Target, 5-formyltetrahydrofolate cyclo-ligase from Hoylesella shahii (possibly one domain of it): MKQENKETTAVDVQPYIDALMHTFSPAATPEETTHFFTTAEVMAGMQQINPSLAVSAEQVAHALARAGFRLCNRPGSQGISFRWMFREKAPRGQDVRTK

Starting antibody Fv: VH: EVQLVESGGGLVQPGGSLRLSCAASGYTTSVYYFHWVRQAPGKGLEWVGMIHTKTGYTRFNPNFKDRFTISADTSKNTAYLQMNSLRAEDTAVYYCATSGYNGFYLDYWGQGTLVTVSS VL: DIQMTQSPSSLSASVGDRVTITCKSSQSAFNEDVFYNLLAWYQQKPGKAPKLLIYWAFNLESGVPSRFSGSGSGTDFTLTISSLQPEDFATYYCQQTYDGITTFGQGTKVEIK

Computed backbone of the complex, before any changes:
């Protein structure tokens, strides 16, 4: 068995969370939420940035929770389904141009 | 912080009906679900059901055979448990509890109200 | 119907002991939407309402001492008290939510030896 020198094979997801948070902040309530995302949708967004990203959905979910994102339990056709609550930040200096 | 106070417990005869109330106070904007949980003397916890305060969506423990209904009055931050066709085995302390918007874990609890069903 | 079984049903222990309580469910508590287990632990003292200790299987509720910890996944979960204190003598319950239905285990009573 070879001794590892502290390197890990797990990808650090924090840079992708940071990128996400340039556009979104954690929503505090369902009422202020602009986007309801599943963990899979968030992971797919990260993979659009880096198609080679080797991250598990579990890593993404736990990173979202650590960053302050919260889950909403939304009733579905077959039961309760969870979504992450995202609030889109105002565009920088451009909101008055769009109607 | 959320405080919960149950009321409406008491002695009732078999076949009777009783309505319990649970009044929430404090930081009530964080209350998204009310839950009812009962505990027969010397026994464990039994979940009765829940209601979403805004939509009225409910879920029930299937063992209750539709004898109980749950309602809420959001303007009063109050939930109700209507119990019909009461039986001796319904004798228990009835707790009100709350959860946030995930509906999963019960972070605030009242002190309970005793319902005794006997002749 | 979901069956949740705690082991042991009761135990006696001394202050300072390491205590473990297990919870086994007939239904996996793992939720694919969030990749967390919908499993919580509660403490109840006689004549009092239950108190939330742990949620999402391993997260400590605010104000809960660090001697409490949770572990497990799927159908098998464990609550551990690393060094039992006099205030820890109580009954402990696990709880699962599946498809909007909440189920409690039958409870484990922890008594002073």
């Amino acid at each position: 068995m070879k001794q590892e020198n502290k390197e890990t094979t797990a990808v650090d997801v924090q840079p992708y969370i940071d990128a996400l948070m340039h556009t979104f902040s954690p929503a505090a309530t369902p009422e202020e939420t602009t986007h309801f995302f599943t963990t899979a949708e968030v992971m797919a967004g990260m993979q659009q940035i880096n198609p080679s990203l080797a991250v598990s959905a579990e890593q993404v979910a736990h990173a979202l929770a650590r960053a302050g994102f919260r889950l909403c339990n939304r009733p579905g056709s077959q039961g309760i389904s969870f979504r992450w609550m995202f609030r889109e930040k105002a565009p920088r200096g451009q909101d008055v141009r769009t109607k | 912080e959320v405080q919960l106070v149950e009321s409406g417990g008491g002695l009732v005869q078999p076949g009777g009906s009783l309505r319990l109330s649970c009044a929430a106070s404090g930081y009530t904007t964080s209350v998204y679900y009310f839950h009812w949980v009962r505990q027969a003397p010397g026994k464990g916890l039994e979940w009765v059901g829940m209601i979403h305060t805004k939509t009225g969506y409910t879920r029930f423990n299937p063992n209750f055979k539709d004898r109980f209904t749950i309602s809420a009055d959001t303007s009063k931050n109050t939930a109700y448990l209507q119990m019909n066709s009461l039986r001796a085995e319904d004798t228990a302390v009835y707790y009100c509890a709350t959860s946030g918007y995930n509906g999963f874990y019960l972070d605030y609890w009242g002190q309970g109200t005793l319902v005794t069903v006997s002749s | 119907d979901i069956q949740m079984t705690q082991s042991p049903s009761s135990l006696s222990a001394s202050v300072g002991d390491r205590v473990t309580i297990t919870c086994k469910s007939s239904q996996s508590a793992f939720n694919e939407d969030v990749f967390y287990n919908l499993l919580a632990w509660y403490q109840q003292k006689p004549g009092k309402a239950p108190k939330l200790l742990i949620y999402w299987a391993f997260n400590l509720e605010s104000g809960v001492p660090s001697r409490f910890s949770g572990s497990g996944s799927g159908t098998d979960f464990t609550l551990t008290i690393s060094s039992l204190q006099p205030e820890d003598f109580a009954t402990y319950y696990c709880q699962q939510t599946y498809d909007g239905i909440t189920t409690f285990g039958q409870g484990t009573k922890v008594e002073i030896k």

The site combines helical residues, including Pro30, Glu31, Thr39 and Ala57 through Arg66, with strands carrying Leu71 to Asn73 and Phe82 to Met85. Initially, VH Tyr32 and Tyr101 meet the Pro30 side, while VL CDR-L1 reaches Phe82 and the Ala57 helix.

Numbering is sequential along each chain. Antibody residues carry VH or VL, and unlabelled residues are the target's. All structures and effects on binding are computed estimates, untested by experiment. Each step edits the best design so far, called the reference.

Step 1 is VL Phe35Tyr/Asn59Asp/Tyr98Asp, and binding is expected to increase greatly over the starting design. VL Tyr35 in CDR-L1 keeps Ala57 and trades Thr39 for Glu58, a polar neighbour that may suit its hydroxyl. Neither new aspartate makes a steady contact here, so the large gain is only partly explained. All three edits carry forward.

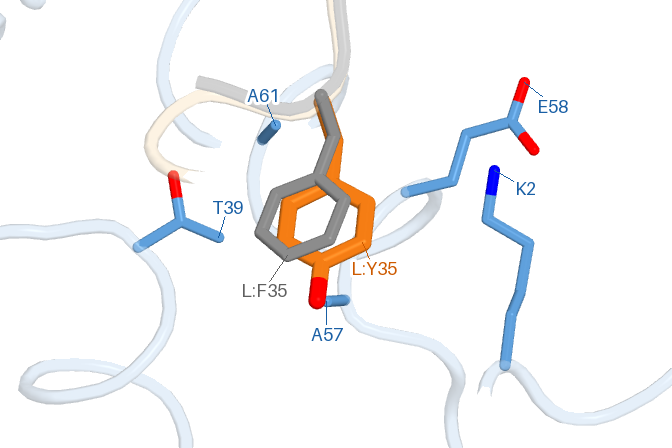
VL Phe35Tyr near Thr39, Ala57 and Glu58, with the old side chain gray, the new one orange and target residues blue. Throughout, dashed lines are the polar contacts of just the one model drawn; the text follows the consensus of the predictions, so the two can differ.

For step 2, VH Tyr33Asp/Asn102Tyr with VL Val34Leu, we'd expect much weaker binding than the reference's. In the reference, VH Tyr33 and Asn102 hydrogen-bond to Asn73, and VL Val34 rests against Leu71 and Phe82. The variant cannot be placed reliably, so crowding around these strands is only a guess.

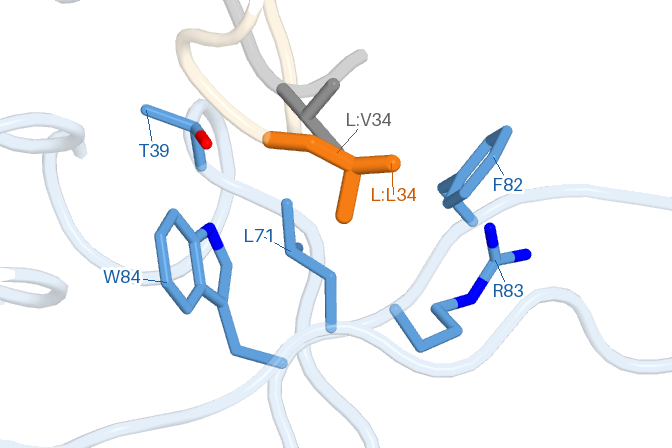
VL Val34Leu, overlaid on the earlier design's pose, near Leu71, Phe82 and Trp84.

Step 3, VH Tyr32Gly/Asn102Ile with VL Asp33Tyr, is predicted to associate far less readily. Glycine removes the CDR-H1 ring that covers Pro30 and hydrogen-bonds to Glu31. The other edits alter residues whose backbones bond to Asn73 and Thr39. No dependable pose emerges to separate these effects.

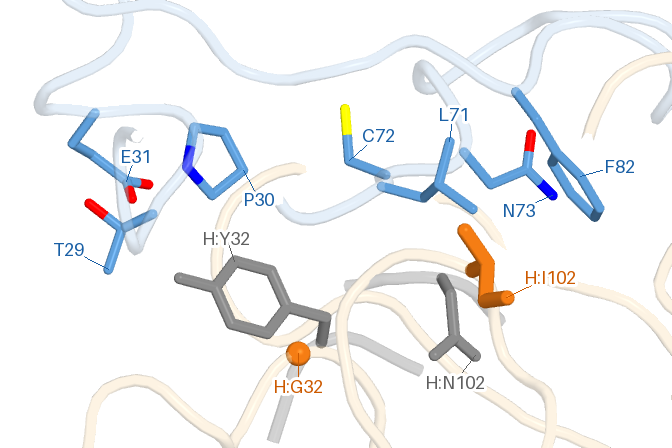
VH Asn102Ile and Tyr32Gly near Pro30, Glu31 and Asn73.

With VH His52Tyr and VL Val34Met/Tyr35Ser in step 4, binding is expected to decrease. VH position 52 stays against Pro75, and VL Met34 extends to Arg83 and Trp84. VL Ser35, however, touches Thr39 in place of Ala57 and Glu58. Losing ring coverage of that helix may outweigh methionine's reach.

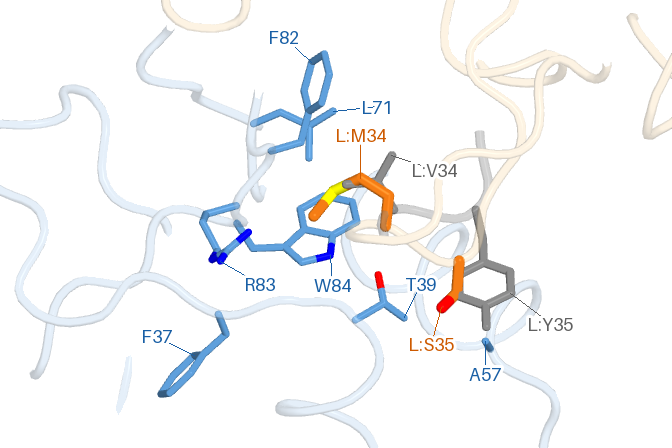
VL Val34Met and Tyr35Ser near Thr39, Ala57, Phe82 and Trp84.

For step 5, VH Tyr32Leu/Lys54Arg/Tyr101Arg with VL Leu38Phe, we'd expect far weaker binding, and the model finds no convincing arrangement. The reference's VH Tyr101, in CDR-H3, sits among Pro30, Arg70, Leu71, Cys72 and Met85. Arginine would bring positive charge into a largely nonpolar patch beside another arginine. That is a plausible cause, though the VH Tyr32 bond to Glu31 is also forfeited.

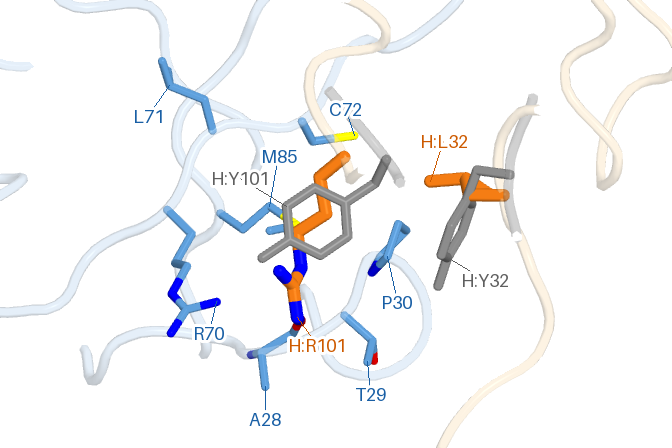
VH Tyr101Arg and Tyr32Leu near Pro30, Arg70, Leu71 and Met85.

Step 6, VH Gly103Ser with VL Val34Ile/Gly100Asn, is predicted to associate less readily. Both former glycines now hydrogen-bond to Asn73, while VL Ile34 keeps Leu71 and Phe82. Yet VH Asn102 loses its backbone bond to Asn73, and VH Tyr33 leaves Ile80. The new bonds may simply come at the expense of a better loop fit.

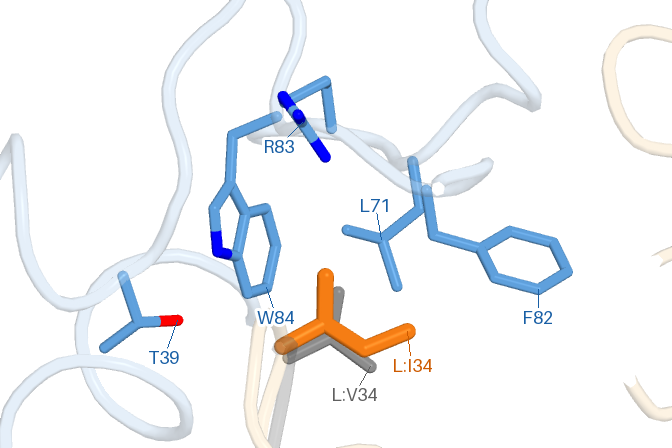
VL Val34Ile near Leu71, Phe82 and Trp84.

After step 7, VH Lys54Met/Tyr57Gln/Asn102His, binding is expected to fall sharply. In CDR-H2, VH Met54 gives up a marginal Glu31 contact, and VH Gln57 only grazes Ser77 where tyrosine covered Pro75, Gly79 and Ile80. VH His102 merely brushes the strands, and both it and VH Tyr33 lack the earlier bonds around Asn73. The heavy chain seems to loosen broadly.

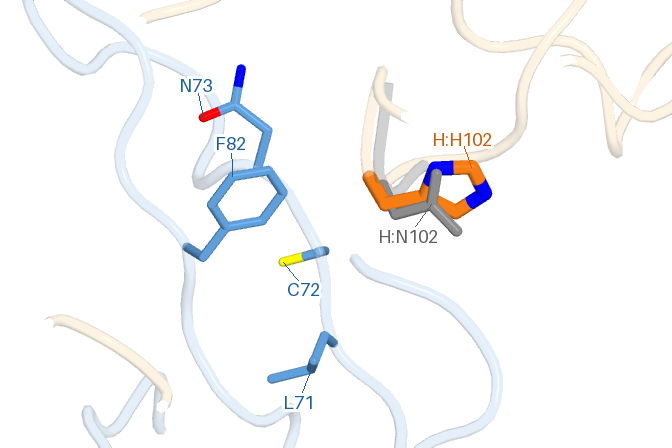
VH Asn102His near Leu71, Cys72, Asn73 and Phe82.

For step 8, VH Tyr33His/Tyr57Thr/Tyr101Arg, we'd expect much weaker binding. This replaces the rings touching Ile80 along with the one between Pro30 and Met85, and no trustworthy complex results. VH Tyr101Arg is again a suspect, again with other edits alongside.

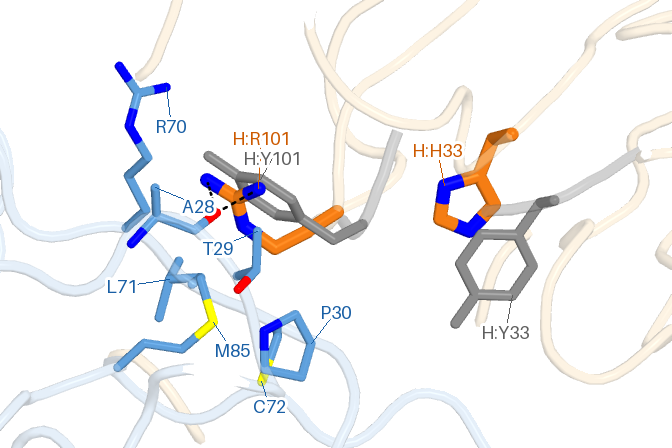
VH Tyr101Arg and Tyr33His, with target Pro30, Arg70, Cys72 and Met85.

Step 9, VH Phe104Leu with VL Phe30Tyr/Asp33Glu/Tyr36Leu, is predicted to associate more readily. VL Asp33 bonded to Thr39 through its backbone; the longer glutamate lies against Ser81 and Phe82 and hydrogen-bonds to the Phe82 backbone. VL Leu36 keeps Ala61 and His62 while exchanging Leu71 for Trp84. VH Leu104 settles against Phe82, which phenylalanine only skimmed, and VL Tyr30 lightly meets Glu58. A closer fit around Phe82 may explain the gain, and all four edits carry forward.

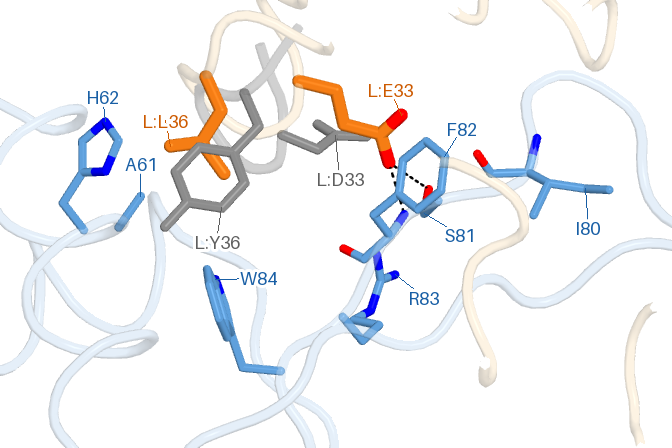
VL Asp33Glu and Tyr36Leu near His62, Ser81, Phe82 and Trp84.

With VH Gly100Lys and VL Leu36Pro/Asp59Glu in step 10, binding is expected to drop steeply, and the pose becomes uncertain. Lysine adds positive charge near Arg70, and proline constrains the loop where leucine met Ala61, His62 and Trp84. Glutamate lengthens VL Asp59 in CDR-L2, which in this reference hydrogen-bonds to His62 and forms a salt bridge with Arg66. Any of these could contribute.

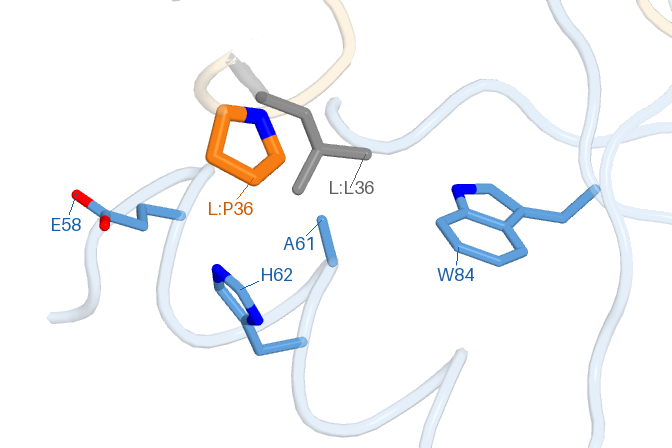
VL Leu36Pro near Ala61, His62 and Trp84.

For step 11, VH Thr55Asn with VL Tyr35Thr/Leu36Tyr, we'd expect far weaker binding. The antibody shifts position: VL Thr35 trades Thr39 for Glu58, VL Tyr36 retains only His62, and VH Tyr101 loses Met85. VH Asn55 just skims Pro75 and Gly76. Earlier references had tyrosine at VL 36, so its fit probably depends on its neighbours.

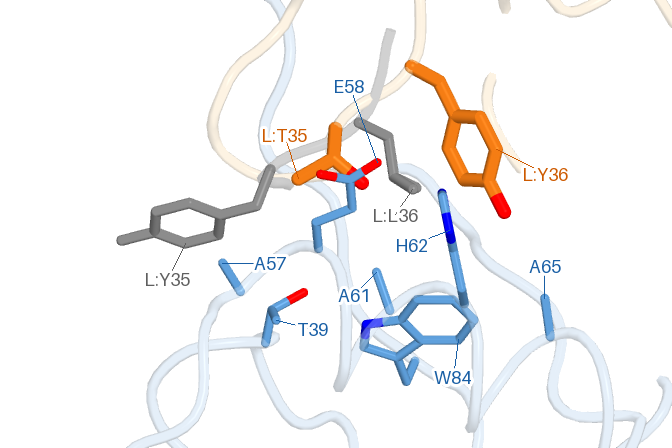
VL Tyr35Thr and Leu36Tyr near Ala57, Glu58, His62 and Trp84.

Step 12, VH Tyr33Phe with VL Tyr35Ile/Asp59Thr, is predicted to associate much less readily. Without its hydroxyl, VH Phe33 touches Asn73 but cannot hydrogen-bond to it. VL Ile35 keeps Ala57 but loses Thr39, and VL Thr59 abandons His62 and Arg66. These combined polar and packing losses likely account for the drop.

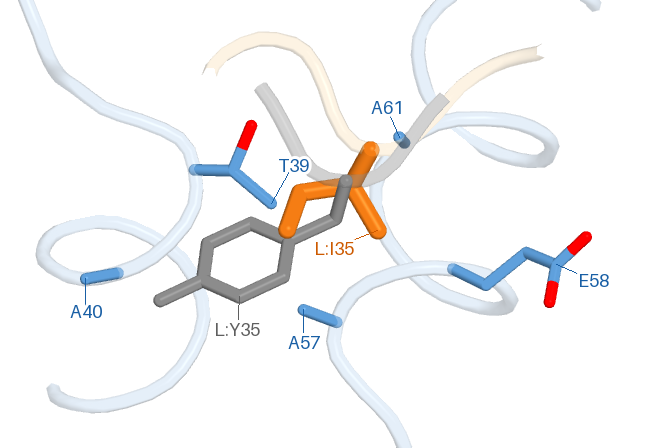
VL Tyr35Ile near Thr39, Ala57 and Glu58.

After step 13, VH Asn102Ser/Leu106Ile with VL Phe58Ile, binding is expected to increase. VH Ser102 gives up asparagine's bond to the Leu71 backbone but nestles against Leu71, Cys72 and Phe82, perhaps fitting better because it is smaller. VL Ile58 touches His62 as phenylalanine did, and VH position 106 stays clear of the target. The contacts don't settle which edit helps, and all three carry forward.

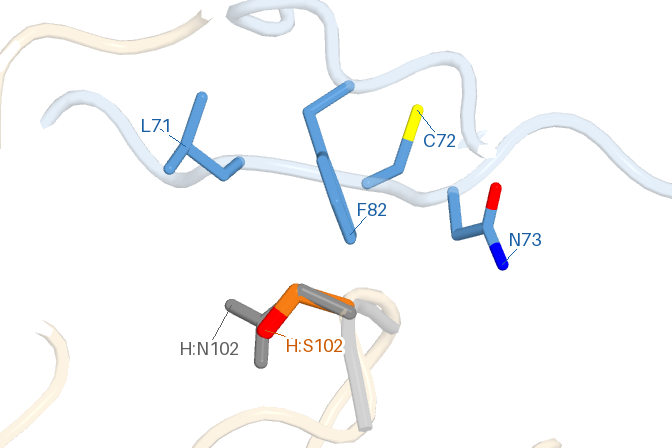
VH Asn102Ser near Leu71, Cys72 and Phe82.

For step 14, VH Tyr32His/Ser102Thr with VL Glu33Thr/Asp59Tyr, we'd expect much weaker binding. VH Thr102 keeps serine's partners, but VH His32 loses Glu31 and scarcely reaches Pro30. VL Thr33 forfeits the Phe82 backbone bond and a salt bridge with Arg83, while VL Tyr59 keeps His62 but loses the Arg66 bridge. Removing acids that face arginines plausibly contributes.

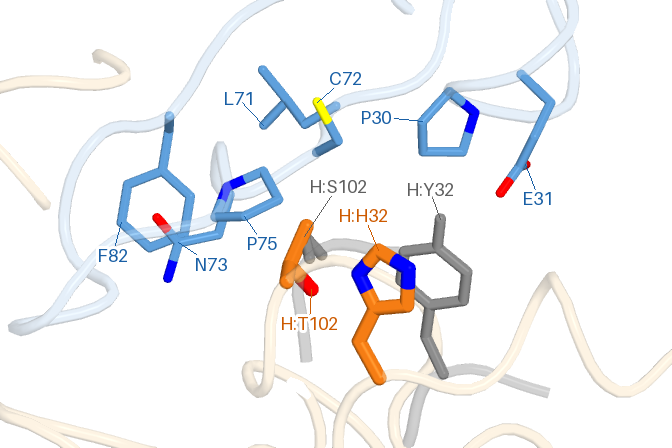
VH Ser102Thr and Tyr32His near Pro30, Glu31, Leu71 and Phe82.

Step 15, VH Tyr32Trp/Tyr33Asn/Gly100Arg with VL Glu33Asp, is predicted to associate about as readily as the reference. VH Trp32 loses Glu31 but spreads from Pro30 across Cys72 to Pro75, and VH Asn33 preserves a hydrogen bond to Asn73. Meanwhile, VH Arg100 sits near the like charge of Arg70, and the shorter VL Asp33 loses its contacts. Gains and losses may cancel, and the reference stays.

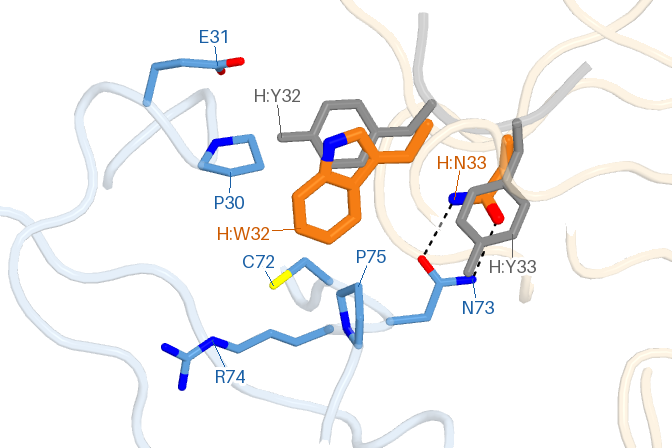
VH Tyr32Trp and Tyr33Asn near Pro30, Asn73 and Pro75.

With VH Thr55Asn/Asp107Glu and VL Thr97Val in step 16, binding is expected to stay roughly level. VH position 55 swaps a glancing contact with Gly76 for one with Pro75, and the other two remain off the target. Such peripheral changes appear tolerated, but none is kept.

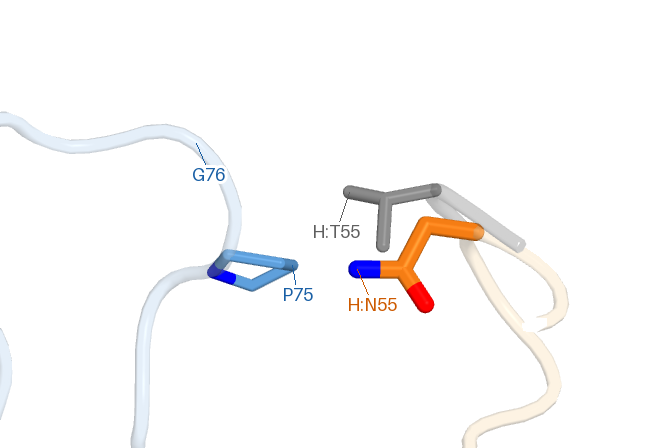
VH Thr55Asn near Pro75 and Gly76.

For step 17, VH Tyr32Asn with VL Leu36Ile/Asn37Arg, we'd expect weaker binding. VL Arg37 gains a salt bridge with Glu58, but VH Asn32 loses Pro30 and Glu31, and VL Ile36 keeps only Ala61, leaving His62 and Trp84. The new charge pair apparently cannot repay that lost packing.

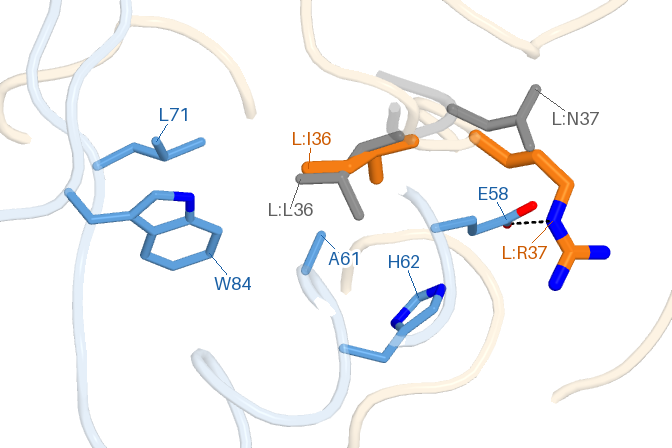
VL Leu36Ile and Asn37Arg near Glu58, Ala61, His62 and Trp84.

Step 18, VH Thr29Pro/Ser30Ile/Asp107Glu, is predicted to associate about as readily as the reference. VH Pro29 rests against the target's Thr29, while VH Ile30 makes no lasting contact. Salt bridges appear from VH Glu107 to Arg70 and VH Lys54 to Glu31, and VH Ser102 loses Cys72. Solvent-exposed charge pairs often add little, which may apply here. The reference stays.

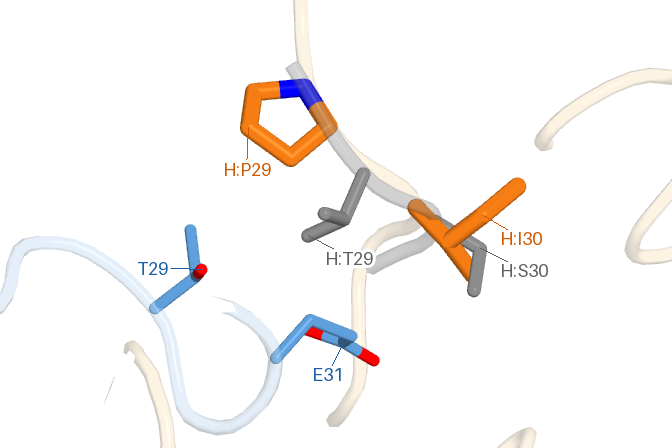
VH Thr29Pro and Ser30Ile near target Thr29 and Glu31.

The best design is the step 13 variant, combining steps 1, 9 and 13. It has a confidently modelled interface and far stronger predicted binding than the start.

Its sequence is: VH: EVQLVESGGGLVQPGGSLRLSCAASGYTTSVYYFHWVRQAPGKGLEWVGMIHTKTGYTRFNPNFKDRFTISADTSKNTAYLQMNSLRAEDTAVYYCATSGYSGLYIDYWGQGTLVTVSS VL: DIQMTQSPSSLSASVGDRVTITCKSSQSAYNEEVYLNLLAWYQQKPGKAPKLLIYWAIDLESGVPSRFSGSGSGTDFTLTISSLQPEDFATYYCQQTDDGITTFGQGTKVEIK

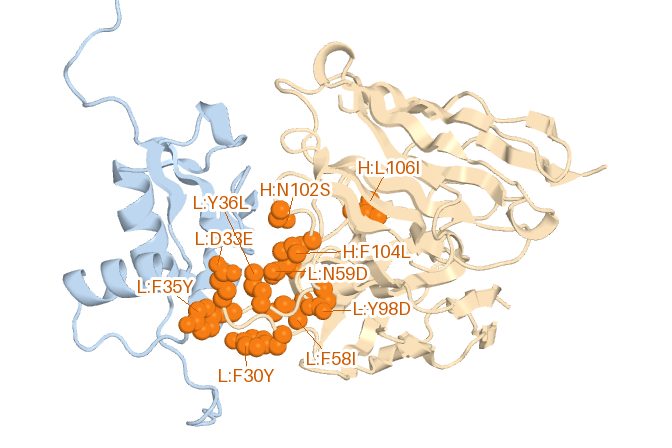
The final complex, with the target pale blue, the antibody pale orange and side chains differing from the start as orange spheres.

So what does this target want? Since edits always came in groups, these preferences are inferences. On VH, the predictions favor a large aromatic at 32 over Pro30, a side chain at 33 that hydrogen-bonds to Asn73, and tyrosine at 101 between Pro30 and Met85. They also favor a small serine at 102 and leucine at 104, both against Phe82.

On VL, they favor glutamate at 33 for Arg83 and the Phe82 backbone, valine at 34 against Leu71 and Phe82, tyrosine at 35 along Ala57 and Glu58, and leucine at 36 against His62 and Trp84. In CDR-L2, the favored design keeps Trp56 against Leu71, with Ile58 at His62 and Asp59 engaging His62 and Arg66.

Avoid arginine at VH 101, bulky residues at VH 102, proline at VL 36, and shrinking the rings at VH 32 or VL 35, all of which appear only in variants predicted to bind more weakly. Extra hydrogen bonds or salt bridges do not reliably improve the prediction, especially when existing packing is lost.